Mutational analysis of a minibinder against a RelE/ParE family toxin

The target is a RelE/ParE family toxin from a type II toxin-antitoxin system of Pseudomonadota, possibly a single domain of the protein.

Target sequence: MTRSVEFKPAAQGDIAVAFAWYEAQRTGLGAEFLRAIATARDQLAHSADRYPVTRGVFRWIKLRRFPYALHFDIVADGVRVHACLHFRQSPTRWPGA

Starting minibinder, 63 residues: MIHIKLALVSRDGEPIAFQDADDRVYRLDPDRLTPRLARIHRALRRAQRRHGGRLLFDVEVEV

Co-folded model of the target and the binder:
Amino acid sequence: MTRSVEFKPAAQGDIAVAFAWYEAQRTGLGAEFLRAIATARDQLAHSADRYPVTRGVFRWIKLRRFPYALHFDIVADGVRVHACLHFRQSPTRWPGA
Amino acid sequence: MIHIKLALVSRDGEPIAFQDADDRVYRLDPDRLTPRLARIHRALRRAQRRHGGRLLFDVEVEV
Repeated sequence: MTRSVEFKPAAQGDIAVAFAWYEAQRTGLGAEFLRAIATARDQLAHSADRYPVTRGVFRWIKLRRFPYALHFDIVADGVRVHACLHFRQSPTRWPGA
Repeated sequence: MIHIKLALVSRDGEPIAFQDADDRVYRLDPDRLTPRLARIHRALRRAQRRHGGRLLFDVEVEV
């Protein structure tokens, strides 16, 4: 079963900020970050329920090779990604805090 | 017809990067757009204006 994956505006902003930061570190690193985002989106579309609930209704998936996680919940027939946060960011920024 | 899996758009609505069907990621530098990239850039800008947001998924572009 394949689920739709919706990135909420806050998550889209998080990703854009991280992209800009990685591009500032090295040209092309932001592109690698976007590839990790696309891979994670595909994983959520196919296997979101394999990631356990950690706070309230929220779950997270770690991006490959980057210290970021997509924070999401599962609704009826879809996945809603609420944030893309660095693991070292304050827990108060996580959904459900 | 080119399938774009993912595109990132700036706060101003400017497309800045995209991933094609072969998982290659391209940066869109407005100062260095080839004719093909310029068509993709315009299509992504139209898609962003239609759907909103900073991330676009599954955009089809005529070449």

The site is mostly helical. Target F7, I15, A16, F19, A31, L34 and A38 form a nonpolar surface, accompanied by the polar Q12 and the charged E23, R35, R41 and D42. The starting binder covers it with side chains from four strands, including L6, L8, I16, A17, V25, L55 and F57. Binder K5, R27 and D58 form salt bridges with target D42, E23 and R41, respectively.

All structures are computed models, and the effects on binding are predicted from them rather than measured. Mutations are always in the binder, and each trial is built on and compared with the parent, the best design up to that point.

Trial 1. I16E and Q19E place two acidic residues on strand 2, where I16 rests against target F19 and Q19 only grazes target L34, R35 and A38. Predicted affinity is far lower, and the starting design remains the parent. The variant cannot be placed reliably on the target. Bringing carboxylates close to a nonpolar surface is probably costly, although the effects of the two mutations cannot be separated.

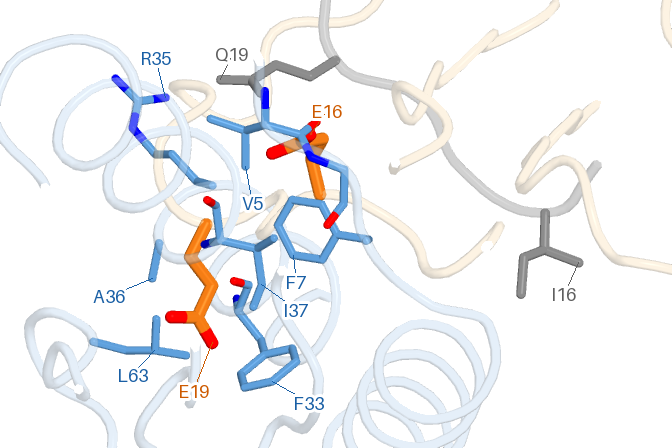
I16E and Q19E overlaid on the parent's pose, with old side chains in gray, new ones in orange and target residues, including F7, F33, R35 and I37, in blue. Dashes in these pictures mark polar contacts in a single prediction; the discussion ignores those that don't recur across predictions.

Trial 2. L55Y enlarges a strand 4 residue that contacts target F7, Q12 and I15 and makes a backbone hydrogen bond to target Q12. The variant scores far below the parent and is discarded. No dependable binding mode emerges, which suggests that the space around the leucine cannot take a large ring with a polar hydroxyl.

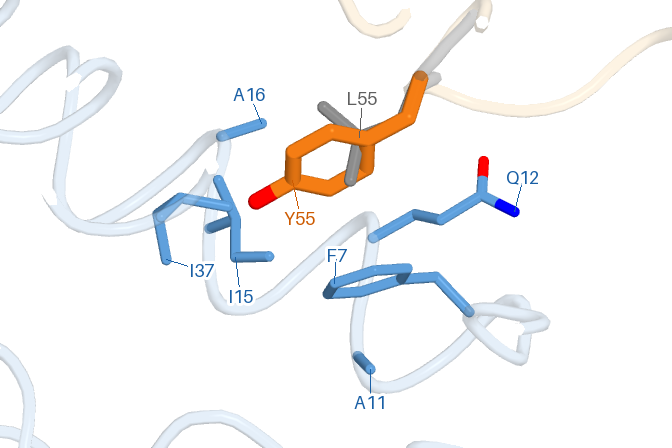
L55Y overlaid on the parent's pose, with target F7, Q12, I15 and A16.

Trial 3. R27H replaces the strand 3 arginine that forms a salt bridge with target E23. The mutation is predicted to be neutral, and the parent is kept. The shorter, mostly uncharged histidine has only marginal contact with target F19 and E23. The salt bridge therefore seems to add little in this design, as is common for ion pairs that compete with water.

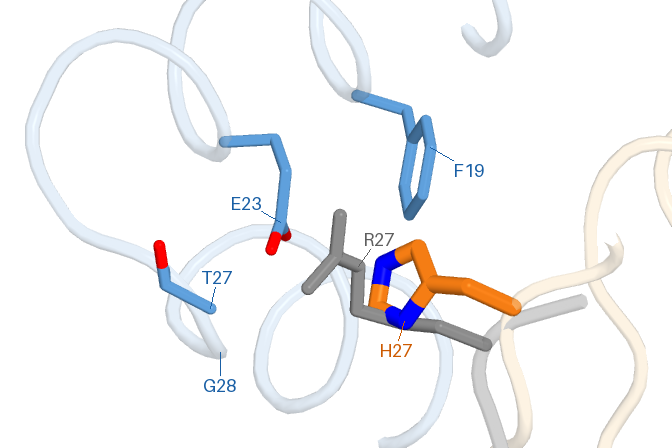
R27H beside target F19, E23, T27 and G28.

Trial 4. Q19V, V25L and L55H alter three strands at once. In the parent, Q19 skims target L34, R35 and A38, V25 lies against target A31, and L55 meets target F7, Q12 and I15. The combination is expected to hurt and is not retained. Its position on the target is uncertain. A polar histidine in place of L55 is a plausible cause, but either of the other mutations may contribute.

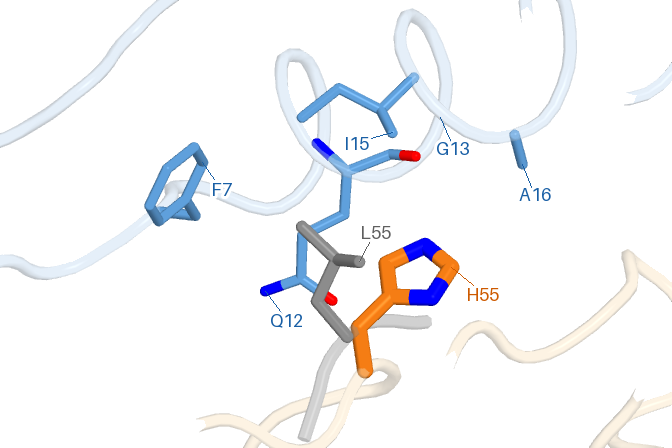
L55H overlaid on the parent's pose, near target F7, Q12 and I15.

Trial 5. L6T, I16K and V25D exchange three hydrophobic residues for polar or charged ones. L6 on strand 1 contacts target L34, I37 and A38, I16 contacts target F19, and V25 contacts target A31. The modelled interface improves, and this variant becomes the parent. T6 still meets target L34 and A38 but no longer I37, and K16 stays against target F19, presumably through its aliphatic stem. D25 keeps the contact with target A31 and adds packing and a salt bridge with target R35, which binder Q19 now also lies against. Engaging this arginine is a likely source of the gain, though the trial isolates none of the mutations.

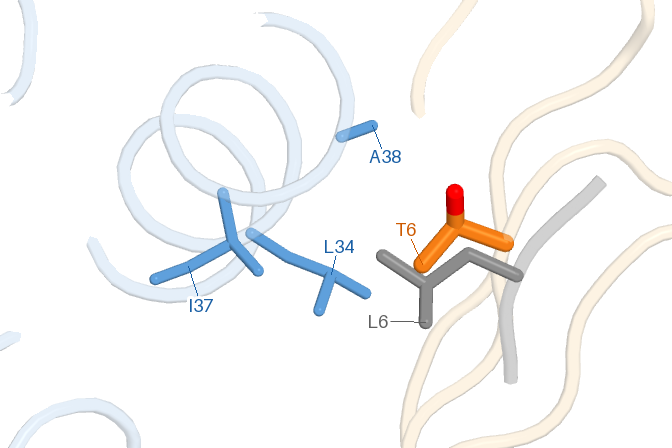
L6T with target L34, I37 and A38.

Trial 6. L8F and R24Q are introduced together. L8 on strand 1 sits among target A16, F19 and L34, whereas R24 on strand 3 hardly reaches target R35. The pair is predicted to be strongly deleterious and is dropped. Modelling yields no well-defined complex. Crowding by the phenyl ring is the likelier explanation, given how much more of the target L8 touches, but a role for R24Q cannot be excluded.

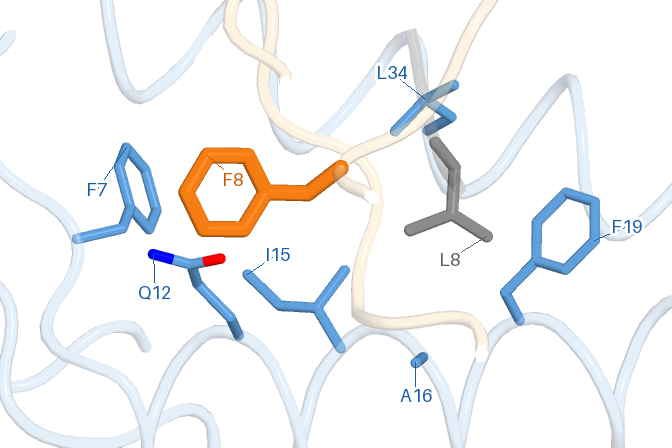
L8F overlaid on the parent's pose, among target I15, A16, F19 and L34.

Trial 7. D25V restores the original valine in place of the aspartate that contacts target A31 and pairs with target R35. Predicted affinity is lower, so D25 stays. The valine reaches only target A31, and packing is also lost between binder K16 and target F19 and between binder Q19 and target R35. This single reversion shows that the predictions prefer aspartate here, probably because its charge holds the target arginine against the binder.

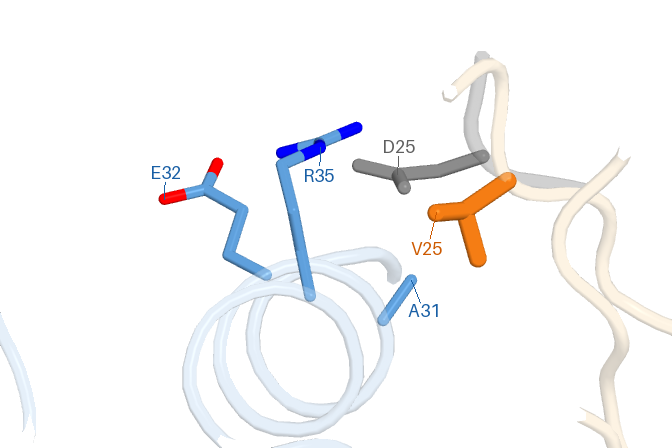
D25V facing target A31, E32 and R35.

Trial 8. L8E and A17V change two residues that both contact target F19, with L8 also touching target A16 and L34. The variant scores far below the parent, which is kept. No reliable bound arrangement is found. Burying a glutamate among nonpolar residues would carry a large desolvation cost, and a branched valine may not fit where A17 sits on strand 2. Either could account for the result.

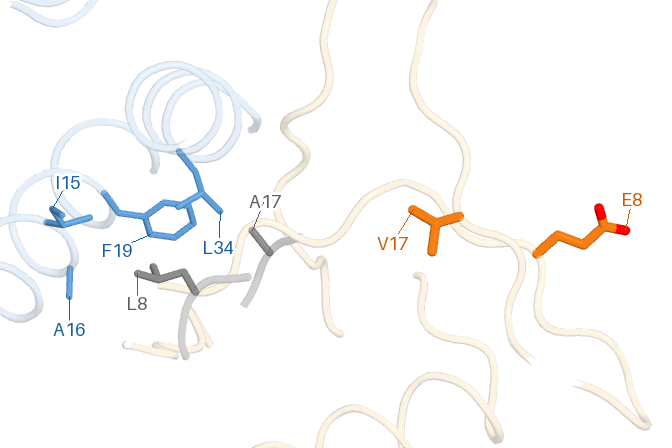
L8E and A17V overlaid on the parent's pose, with target I15, A16, F19 and L34.

Trial 9. L55I swaps the leucine lying against target F7, Q12 and I15 for its β-branched isomer. The modelled interface deteriorates, and the parent is unchanged. I55 keeps the backbone hydrogen bond to target Q12 and the packing with target Q12 and I15, but it loses target F7. Binder K16 also parts from target F19. The lost packing may explain the decline, implying that shape matters here even at constant size.

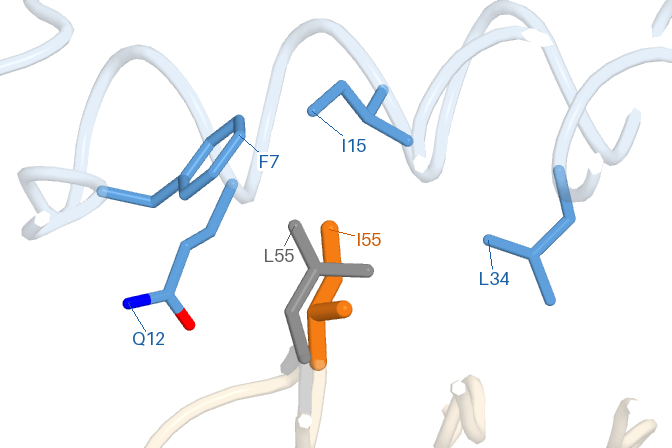
L55I with target F7, Q12, I15 and L34.

Trial 10. Q19M replaces a glutamine that, in this parent, hydrogen bonds to the backbone of target A31 and lies against target L34 and R35. The mutation is expected to hurt severely and is not carried forward. The variant has no trustworthy placement on the target. Methionine cannot donate the amide's hydrogen bond, and its long, flexible side chain may fit too poorly to compensate.

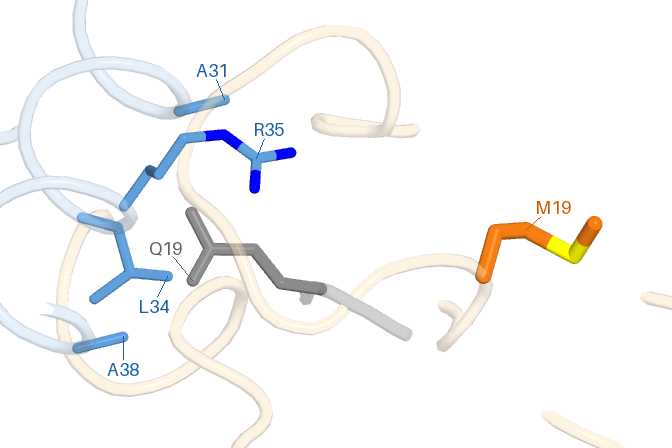
Q19M overlaid on the parent's pose, beside target A31, L34, R35 and A38.

Trial 11. K5L, T6I and R54K are combined. K5 pairs with target D42, T6 contacts target L34 and A38, and the loop residue R54 meets target Q12 through packing and a backbone hydrogen bond. Predicted affinity is much lower, and the variant is set aside. The modelled complex is too uncertain for contacts to be read. Leucine necessarily forfeits the salt bridge, but how much that matters relative to the other two mutations is unknown.

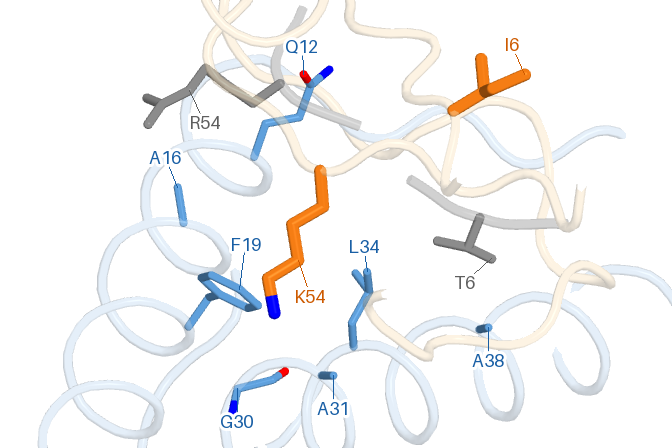
T6I and R54K overlaid on the parent's pose, with target Q12, A16, L34 and A38.

Trial 12. R27Y, R54Y and F57I add two aromatic rings and remove another. R27 pairs with target E23 and touches target T27, R54 contacts target Q12, and F57 on strand 4 lies against target F7 and R41. The variant scores below the parent and is not adopted. Y27 touches target E23 and T27 without a salt bridge, Y54 keeps its backbone hydrogen bond and extends to target G13 and A16, and I57 retains the phenylalanine's partners. Binder D25 loses contact with target A31. The wider reach of Y54 apparently does not offset the other changes, none of which can be singled out.

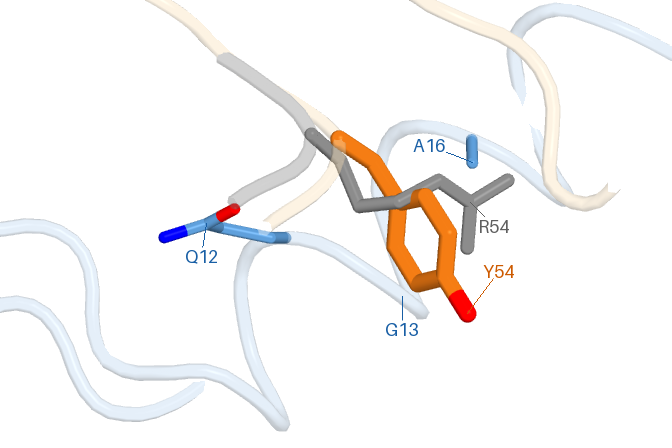
R54Y alongside target Q12, G13 and A16.

Trial 13. A17N puts an amide side chain in place of the methyl group that contacts target F19. The mutation is predicted to be highly deleterious, so A17 is retained. No convincing complex is obtained. Asparagine is both larger and more polar than alanine, and it probably finds neither room nor hydrogen-bond partners beside the target's ring.

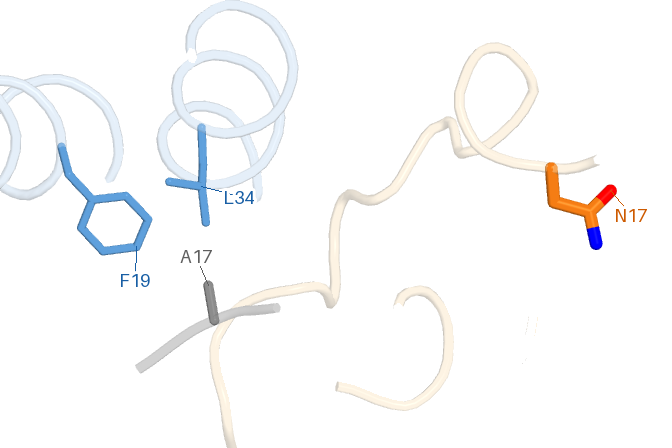
A17N overlaid on the parent's pose, next to target F19 and L34.

Trial 14. T6I and R27N alter the threonine against target L34 and A38 and the arginine that engages target E23 and T27. The variant scores far below the parent and is discarded. Its binding mode is unresolved, so contacts offer no explanation. Losing the salt bridge was tolerated in trial 3, and T6I also appears in trial 11, which casts some suspicion on isoleucine. Hydrophobicity alone is an unlikely cause, since the starting design accommodates leucine at position 6.

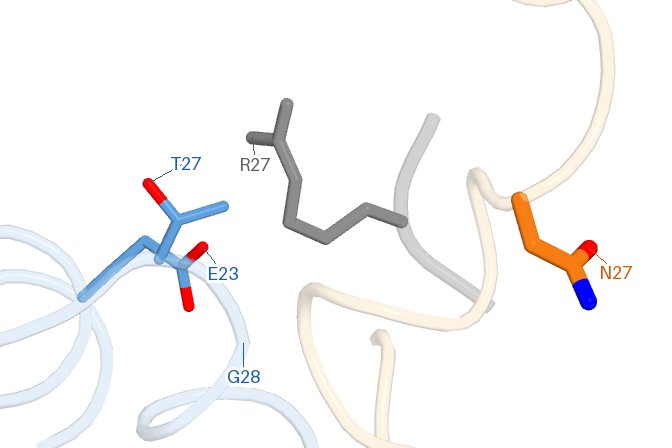
R27N overlaid on the parent's pose, near target E23, T27 and G28.

Trial 15. D23G removes the side chain of a strand 3 residue that makes both a salt bridge and a backbone hydrogen bond with target R35. Predicted affinity is higher, and the variant becomes the parent. G23 keeps the backbone hydrogen bond and gives up the salt bridge, so the contacts do not explain the gain. Glycine may relieve backbone strain, and a second carboxylate may be unnecessary when binder D25 already pairs with the same arginine.

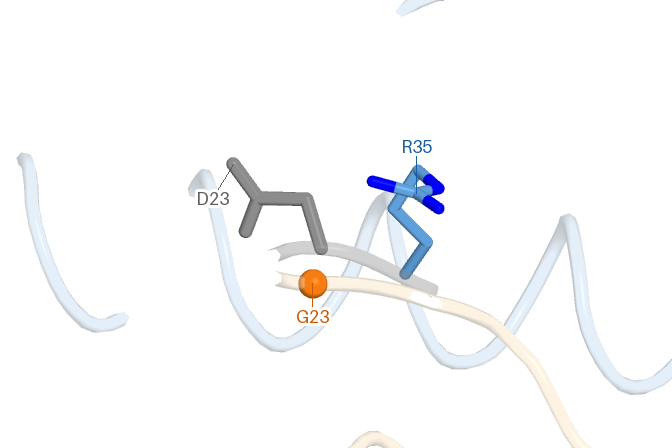
D23G beside target R35.

Trial 16. Q19V and L55I introduce β-branched residues on strands 2 and 4. In the parent, Q19 lies against target R35, and L55 contacts target F7, Q12 and I15. The modelled interface improves greatly, and both mutations pass into the new parent. V19 nestles against target L34, R35 and A38, while I55 again keeps target Q12 and I15 and loses target F7. Binder D25 gains contact with target E32, and binder R54 with target A16. A compact valine fitting the helix surface is a reasonable explanation, but it is not tested alone. L55I by itself scored below an earlier parent in trial 9, as did the combination containing Q19V in trial 4, so the benefit may depend on the pairing or on G23.

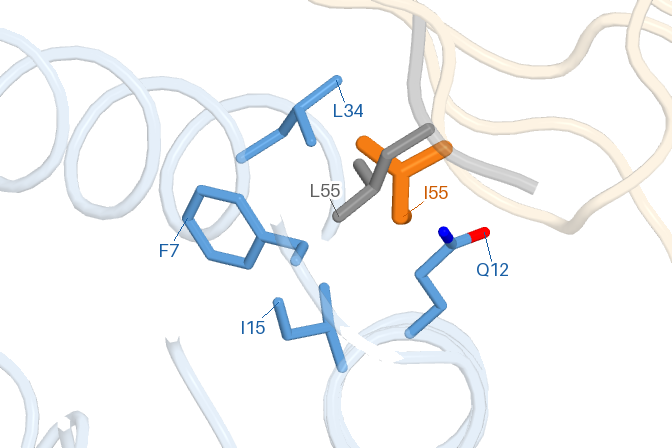
L55I among target F7, Q12, I15 and L34.

Trial 17. A17M lengthens the alanine that now contacts target F19 and A31. Predicted affinity is far lower, and the parent stands. M17 keeps both partners and reaches target L34, but binder L8 and V19 lose that same residue, and binder K16 loses target F19. Binder G23 gains a backbone hydrogen bond to target R35, and binder F57 a contact with target I37. Methionine appears to wedge its neighbours away from the target, which, together with A17N, points to a size limit at this position.

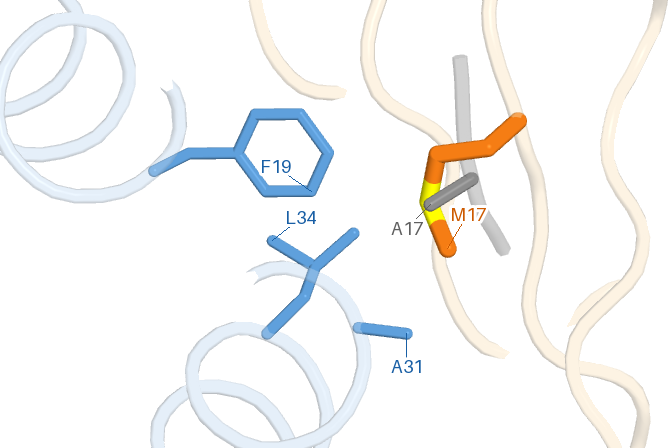
A17M with target F19, A31 and L34.

Trial 18. A7F and F57D are made together. A7 on strand 1 only brushes target L34, while F57 rests on target F7 and R41. The pair is predicted to be deleterious and is not kept. The new phenylalanine remains at the margin of target L34, and D57 forms a salt bridge with target R41 but loses target F7. Binder L8 and R54 both lose target A16, binder R27 trades its salt bridge with target E23 for simple packing, and binder K5 gains packing with target D42. The new ion pair seems a poor substitute for aromatic contact, perhaps because binder D58 already serves that arginine, although A7F may share the responsibility.

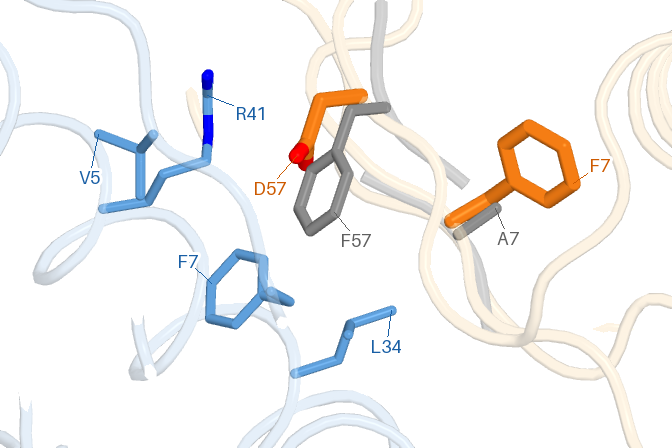
F57D and A7F with target V5, F7, L34 and R41.

Trial 19. F18S and I55A shrink two hydrophobic residues. F18 on strand 2 scarcely contacts target L34, whereas I55 lies against target Q12 and I15 and makes a backbone hydrogen bond to the former. The variant scores far below the parent and is rejected. It has no reliably modelled position on the target. Alanine probably leaves a gap beside target I15, and serine may weaken the binder's own fold, but the two effects cannot be told apart.

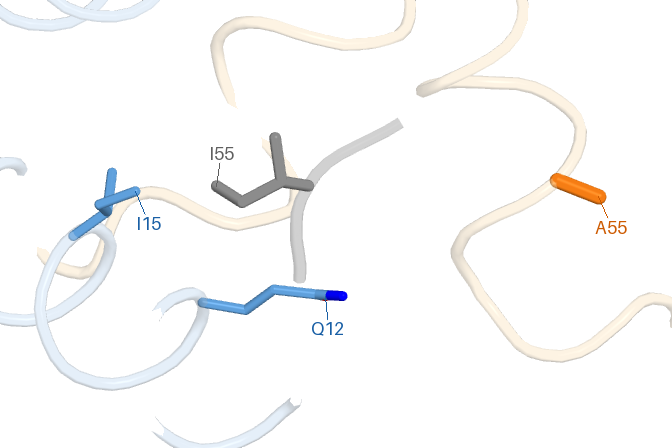
I55A overlaid on the parent's pose, beside target Q12 and I15.

The best design overall is the variant from trial 16, which carries L6T, I16K, Q19V, D23G, V25D and L55I. It scores far above the starting design, and its interface is predicted with confidence.

Final sequence: MIHIKTALVSRDGEPKAFVDADGRDYRLDPDRLTPRLARIHRALRRAQRRHGGRILFDVEVEV

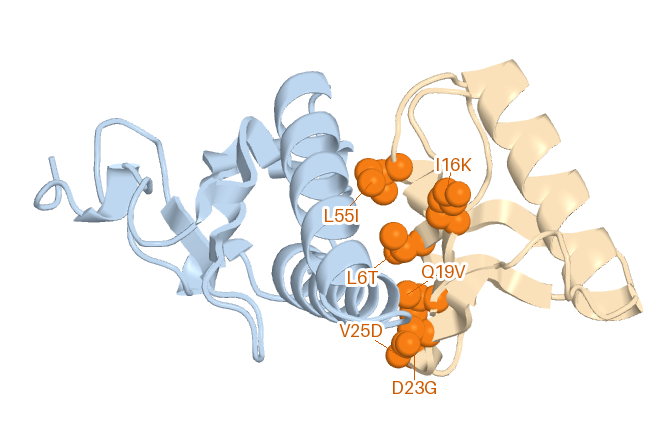
The whole final complex, with the target in pale blue, the binder in pale orange and the side chains that differ from the start as orange spheres.

The predictions favor a closely fitted nonpolar centre built from small and medium side chains. Binder L8 covers target A16, F19 and L34, A17 fits against target F19 and A31, and V19 lies on target L34, R35 and A38. Position 55 suits a branched aliphatic residue against target Q12 and I15, with isoleucine favored only in the design that also has V19 and G23. Binder F57 supplies aromatic packing with target F7 and R41, and binder residues 54 and 55 make backbone hydrogen bonds to target Q12.

Around this centre, the predictions favor complementary charge, most clearly an aspartate at binder position 25 facing target R35. At position 23, glycine is preferred to a second aspartate. Binder K5, R27 and D58 pair with target D42, E23 and R41, although the R27 bridge appears dispensable in the starting design and the others are not tested alone. Threonine is accommodated at position 6, and lysine at position 16. The single mutations argue against larger residues at position 17, methionine at 19 and tyrosine at 55. Less directly, the combined mutations argue against bulk or charge at position 8, acidic residues at 16, 19 or 57, and a polar or very small residue at 55.